# Fitting a nanobody to a DUF1573 domain

The site on this DUF1573 domain-containing protein from Flavobacteriia is chemically mixed: its loops and short stretches of strand place nonpolar residues beside amides and charged groups. A binder gains by shielding nonpolar surface from water, but pays for each polar group it buries without a partner. The problem is to balance the two with side chains that also fit.

The target sequence is: MKIIYTTLALSFFFFLYSCNNSTELELGEKTIIKVNEVFDAGEVMKGKIIEAKFSVKNEGKNPLIIGEVRGSCACTVASKPTEPIQPGDTKEIIAKVNTDKMSSGKISKSVRIVANTEPSVTIVTIKAKIKI

The starting binder, a nanobody (VHH), is: QVQLVESGGGLVQPGGSLRLSCAASGFTFDNIWMYWVRQAPGKGPEWLSHMHTNKDSAKYTDSVKGRFTISRDNAKNTLYLQMNSLKPDDTAVYYCVAIALDPDPRWYWGQGTQVTVSS

All structures and binding effects described here come from computation, and none has been measured at the bench. Each mutant is compared with the template, meaning the best design so far. Mutations are always in the binder, whose three variable loops are CDR1, CDR2 and CDR3. Numbering runs sequentially along each chain and follows no antibody scheme.

## CDR3 and its neighbouring loops

After Ile99 to Val and Leu101 to Asn, both in CDR3, the binder is predicted to bind more loosely. One mutation shortens a branched side chain and the other replaces hydrocarbon with an amide. Neither the starting design nor this mutant can be placed reliably on the target, so contacts cannot explain the loss.

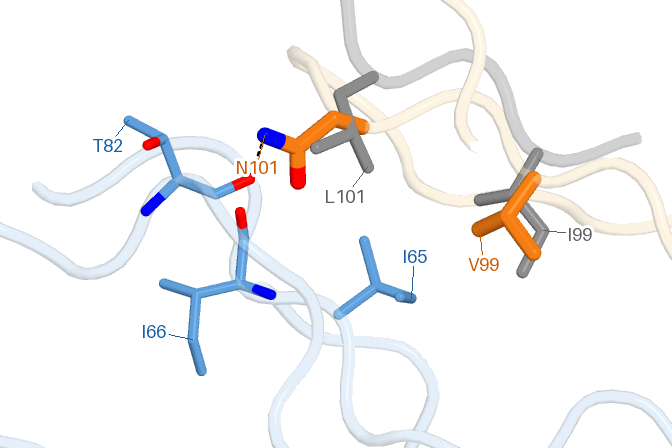
Ile99 to Val and Leu101 to Asn are shown with old side chains in gray, new ones in orange, and target Ile65, Ile66 and Thr82 in blue. Here and below, any dashes link polar atoms that lie close in one sampled model; the discussion ignores those that don't recur across predictions.

If Ile99 to Phe is engineered into the starting design, the target is expected to find it a looser partner. Phenylalanine keeps this CDR3 position nonpolar but adds a large, flat ring. The binding geometry remains uncertain, leaving no structural explanation, and Ile99 stays.

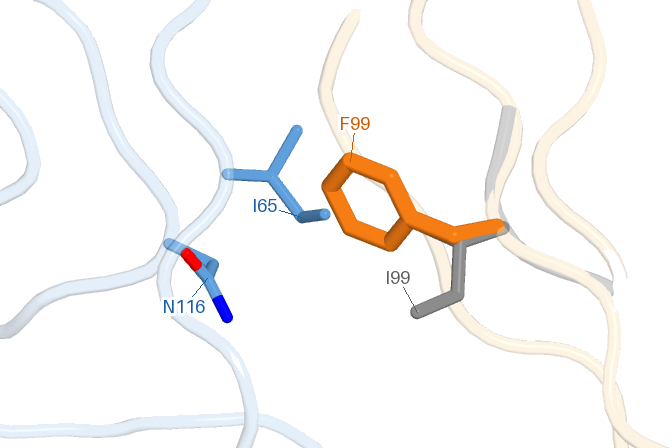
Ile99 to Phe is shown near target Ile65 and Asn116, with the old binder laid onto the new pose.

With Tyr35 to His in CDR1 and Lys55 to Arg in CDR2 installed, the nanobody is predicted to be an inferior binder. The first makes a ring smaller and more polar, while the second preserves a positive charge. Again there is no dependable pose, and the two effects cannot be separated. The starting design remains the template.

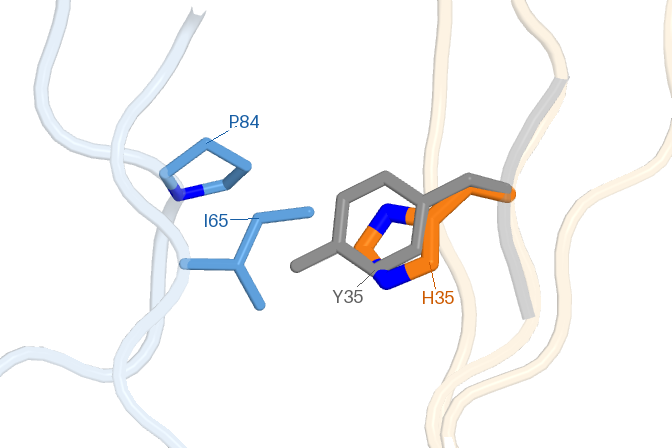
Tyr35 to His is shown near target Ile65 and Pro84, with the old binder laid onto the new pose.

With Leu101 to Ile and Trp107 to Phe, both in CDR3, the modelled hold on the target tightens greatly. A well-defined pose now appears, in which Ile101 rests on target Ile65 and Phe107 lies against target Glu29, Ile65 and Asn116. Both mutations change shape while keeping nonpolar character, which may let the loop settle around the target's isoleucine. This mutant cannot divide the credit between them, and both pass into the new template.

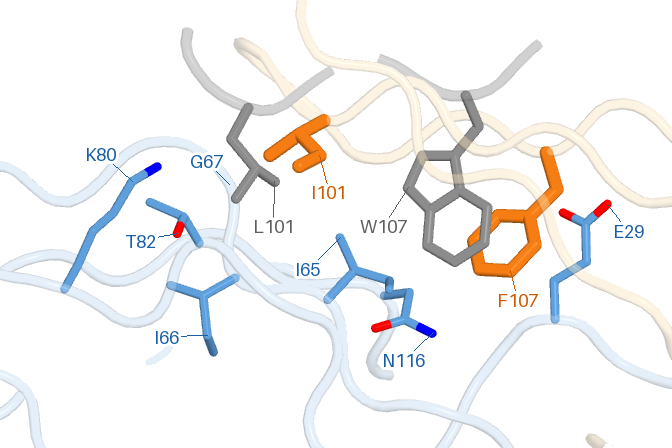
Leu101 to Ile and Trp107 to Phe are shown among target Glu29, Ile65, Gly67, Lys80 and Asn116.

## The surface around target Pro63 and Ile65

After Tyr35 to Phe and Phe107 to His, predicted binding is much looser. Phe35 still meets target Pro63 and Pro84 and also reaches Ile65, but lacks tyrosine's hydrogen bond to target Gln86. His107 hydrogen-bonds to target Glu29 while leaving Ile65 and Asn116.

The whole binder shifts, breaking the salt bridges from its Lys59 to target Glu83 and from its Asp102 to target Lys80. A hydrogen bond to the backbone of target Thr82 passes from binder Trp33 to Lys55. The new contacts apparently fail to repay the losses, and neither mutation is kept.

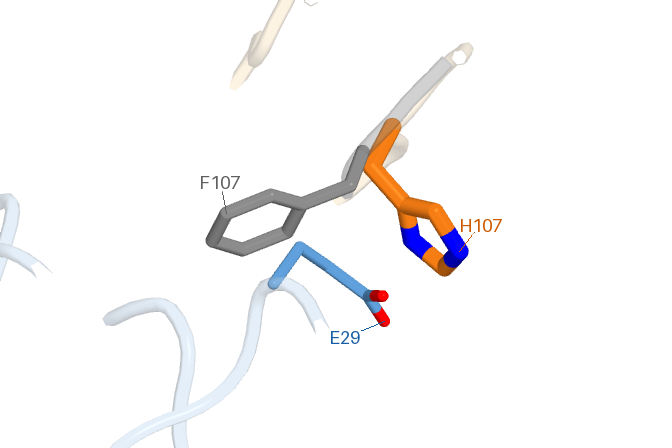
Phe107 to His is shown beside target Glu29, with the old binder laid onto the new pose.

If Tyr35 to His and Ile101 to Thr are engineered into the template, the target is expected to find it a far looser partner. In the template, Tyr35 engages target Pro63, Pro84 and Gln86, and Ile101 meets target Ile65. The mutant has no reliable placement. Added polarity against nonpolar surface could be the cause, but either mutation might be responsible.

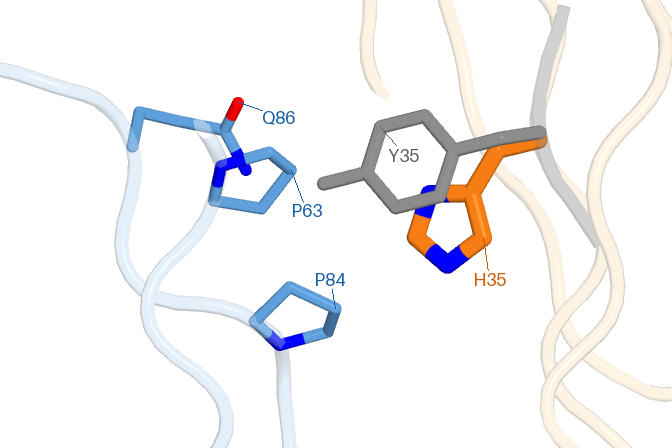
Tyr35 to His is overlaid on the template's pose near target Pro63, Pro84 and Gln86.

With Ile99 to Glu installed, the nanobody is computed to be a greatly inferior binder. Ile99 sits against target Ile65, whereas the mutant no longer settles into a clear pose. A carboxylate here would probably have to shed water beside a hydrocarbon that offers nothing in return. The template keeps isoleucine.

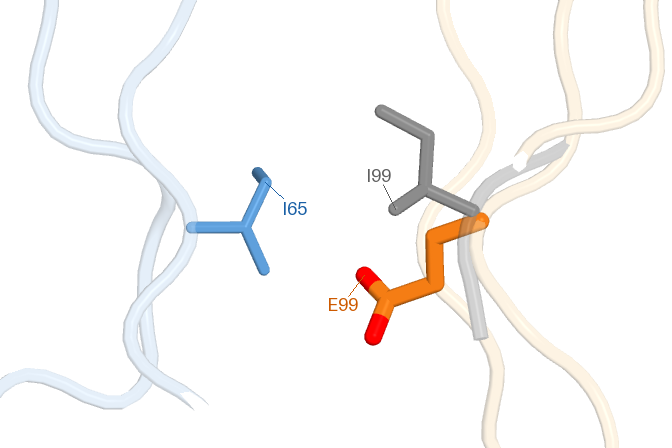
Ile99 to Glu is overlaid on the template's pose beside target Ile65.

## The target's Glu83 loop and the middle of CDR3

With His50 to Asn in CDR2, the predicted hold on the target tightens. His50 hydrogen-bonds to target Glu83, while the smaller Asn50 only grazes target Pro84. Binder Trp33 also loses its packing against target Thr82. These contacts do not explain the gain, a reminder that a visible hydrogen bond need not make a residue the better choice. Asn50 joins the template.

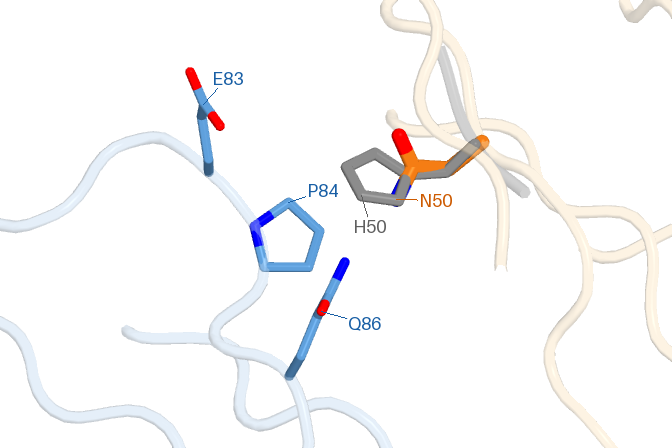
His50 to Asn is shown with target Glu83, Pro84 and Gln86.

After Ile101 to Leu, which restores the starting residue, the binder is predicted to bind much more loosely. Both isomers contact target Ile65, so the contacts give no reason for the difference. Leucine branches one carbon farther from the backbone, and that shape may be harder to accommodate. Ile101 stays, and the result suggests that removing leucine contributed to the earlier gain in CDR3.

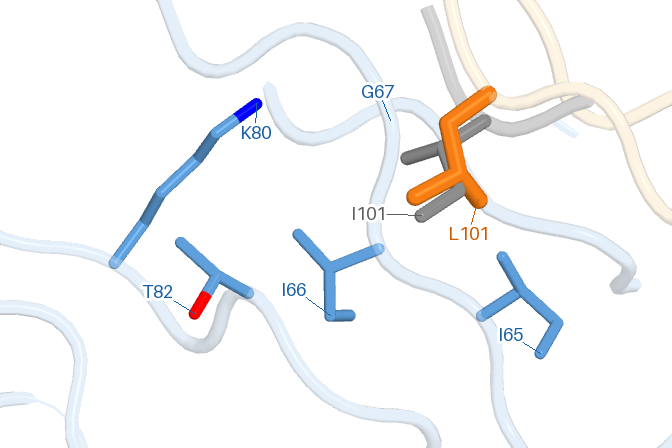
Ile101 to Leu is shown with target Ile65, Ile66, Gly67, Lys80 and Thr82.

If Tyr35 to Ile is introduced, the target is expected to find the binder a much looser partner. The tyrosine ring spans target Pro63 and Pro84, but isoleucine merely brushes Pro84. Binder Trp33 regains its packing on target Thr82 without rescuing the mutant. Aromatic faces pair well with proline rings, so this position probably needs reach and flatness as well as nonpolar character.

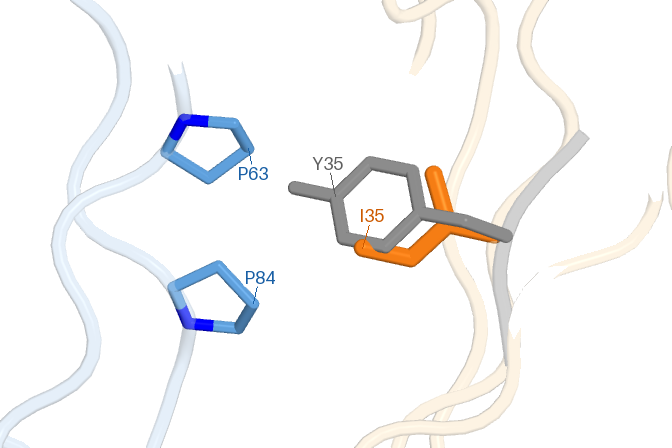
Tyr35 to Ile is shown with target Pro63 and Pro84.

With Pro105 to Ser installed in CDR3, the nanobody is predicted to be a far inferior binder. Pro105 nestles among target Ile65, Gly67, Ala115 and Asn116, and with serine the pose becomes uncertain. Proline provides a compact nonpolar surface and restricts the backbone, so the mutation may cost both packing and loop shape. It is not carried forward.

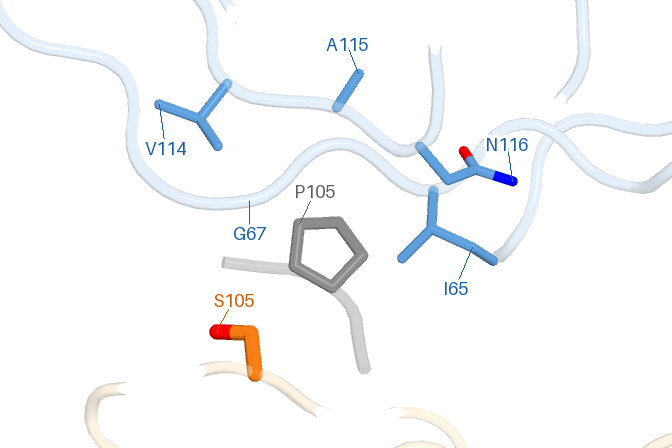
Pro105 to Ser is overlaid on the template's pose near target Ile65, Gly67, Val114, Ala115 and Asn116.

With Asn50 to Tyr, the modelled hold on the target tightens. Where asparagine hardly reaches target Pro84, tyrosine lies against target Glu83 and Gln86 and hydrogen-bonds to both. Binder Trp33 again rests on target Thr82, although binder Pro45 leaves target Leu27. A long ring with a hydroxyl tip seems to suit this polar loop, covering side chains while offering them a partner. Tyr50 enters the template.

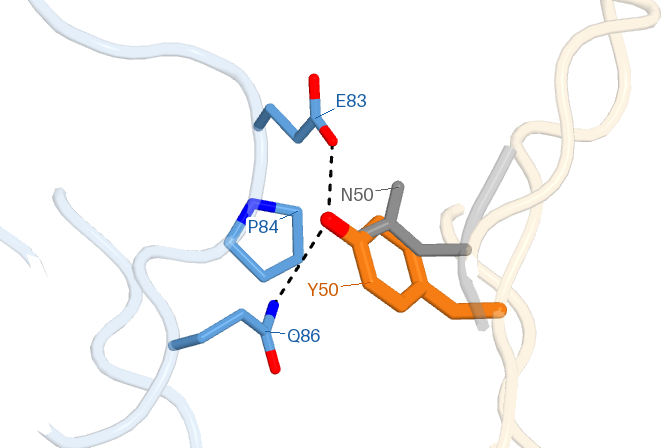
Asn50 to Tyr is shown with target Glu83, Pro84 and Gln86.

## The contact faces of CDR1 and CDR3

After Tyr35 to Arg and Phe107 to His, the binder is expected to bind far more loosely. The template's Tyr35 contacts target Pro63, Pro84 and Gln86, and its Phe107 contacts target Glu29, Ile65 and Asn116. The mutant cannot be positioned with confidence. Both replacements are more polar and may cover these surfaces poorly, though their separate costs are unknown.

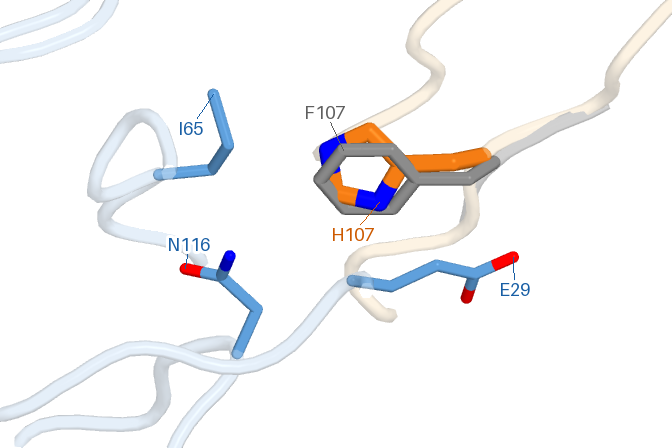
Phe107 to His is overlaid on the template's pose near target Glu29, Ile65 and Asn116.

If Ile101 to Ala is engineered into the template, the target is predicted to find it an essentially unchanged partner. Packing on target Ile65 gives way to glancing contact with target Ile65, Ile66 and Gly67. Since alanine is tolerated and leucine is costly, avoiding an awkward shape appears to matter more here than filling space. With no clear gain, the template retains Ile101.

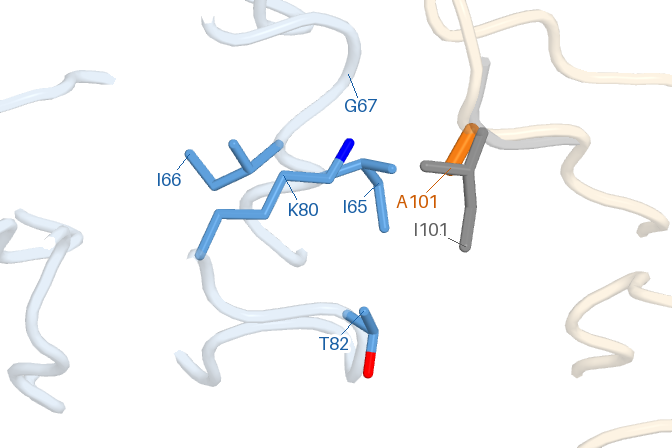
Ile101 to Ala is shown with target Ile65, Ile66, Gly67, Lys80 and Thr82.

With Tyr35 to Phe installed alone, the nanobody is computed to be an inferior binder. The ring still covers target Pro63 and Pro84, but the hydrogen bond to target Gln86 disappears. This mutant isolates the hydroxyl and suggests that it helps. The larger loss with isoleucine, albeit in an earlier template, points to a separate contribution from the ring. Tyr35 stays.

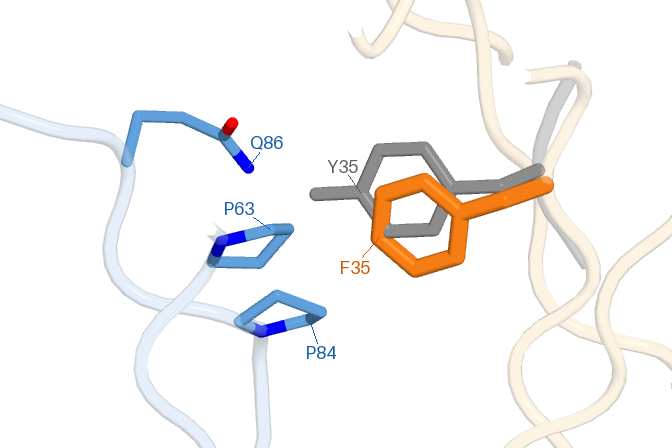
Tyr35 to Phe is shown with target Pro63, Pro84 and Gln86.

With Phe107 to Arg, the predicted hold on the target loosens sharply. Phenylalanine lies against target Glu29, Ile65 and Asn116, while the arginine mutant has no trustworthy pose. A nearby glutamate does not guarantee a useful salt bridge, and a flexible, charged chain probably cannot replace the ring's fit against target Ile65. Phe107 is retained.

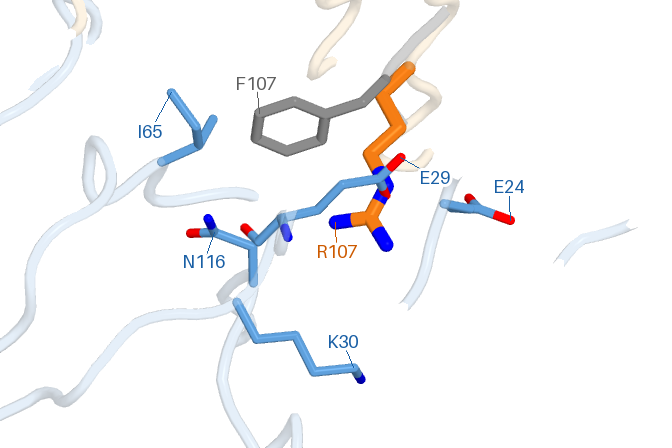
Phe107 to Arg is overlaid on the template's pose near target Glu24, Glu29, Lys30, Ile65 and Asn116.

After Pro105 to Ser, now in the template carrying Tyr50, predicted binding is again much looser. This time a pose is available, and it has shifted. Serine only skims target Gly67 and gives up proline's contacts with target Ile65, Ala115 and Asn116.

The disruption spreads along CDR3: Ile101 leaves target Ile65, Asp102 loses its salt bridge to target Lys80, and Pro103 loses its backbone hydrogen bond with target Glu68. This supports the inference that Pro105 positions its neighbours, and it stays in the template.

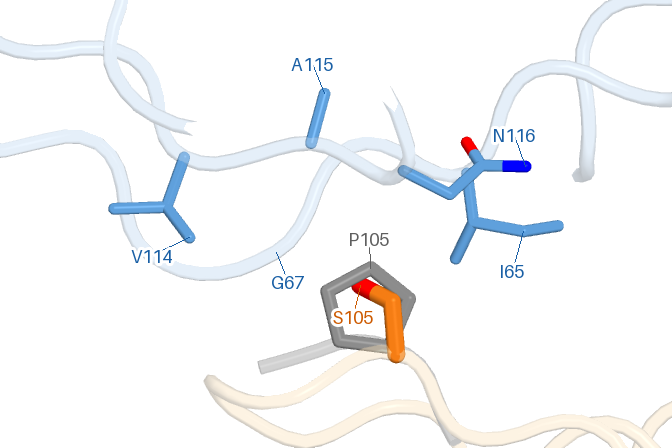
Pro105 to Ser is shown with target Ile65, Gly67, Val114, Ala115 and Asn116.

## The interface as a whole

The best design carries His50 to Tyr, Leu101 to Ile and Trp107 to Phe. It is predicted to bind far better than the starting nanobody, through a confidently modelled interface.

Its sequence is: QVQLVESGGGLVQPGGSLRLSCAASGFTFDNIWMYWVRQAPGKGPEWLSYMHTNKDSAKYTDSVKGRFTISRDNAKNTLYLQMNSLKPDDTAVYYCVAIAIDPDPRFYWGQGTQVTVSS

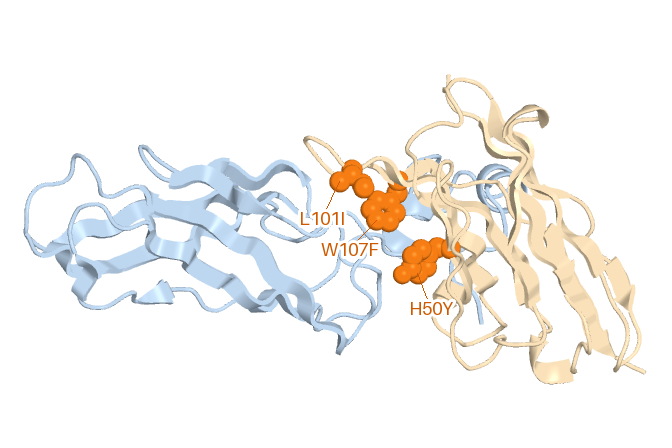
The final complex is shown with the target in pale blue, the binder in pale orange, and side chains that differ from the start as orange spheres.

The predictions favor a binder that surrounds target Ile65 with well-fitted nonpolar side chains from CDR3: isoleucine at 99, proline at 105 and phenylalanine at 107. Position 101 accepts either isoleucine or alanine. They also favor tyrosine at 35, covering target Pro63 and Pro84 while hydrogen-bonding to Gln86, and tyrosine at 50, reaching target Glu83 and Gln86.

Around these positions, the model pairs binder Lys59 with target Glu83 and binder Asp102 with target Lys80, and lays binder Trp33 along target Thr82 to Pro84. The nanobody framework adds Trp47 against target Asn62 and Pro63, and Tyr95 and Trp109 against target Leu27. No mutant tests these supporting residues, so their individual worth is unknown.

The predictions disfavor glutamate at 99, leucine at 101, serine at 105, arginine at 107, and loss of the ring or hydroxyl at 35. Histidine at 35 or 107 appears only in losing pairs, so the case against it is less direct. Overall, they favor closely fitting, uncharged side chains over the target's isoleucine and prolines, with tyrosine hydroxyls reaching the polar groups alongside.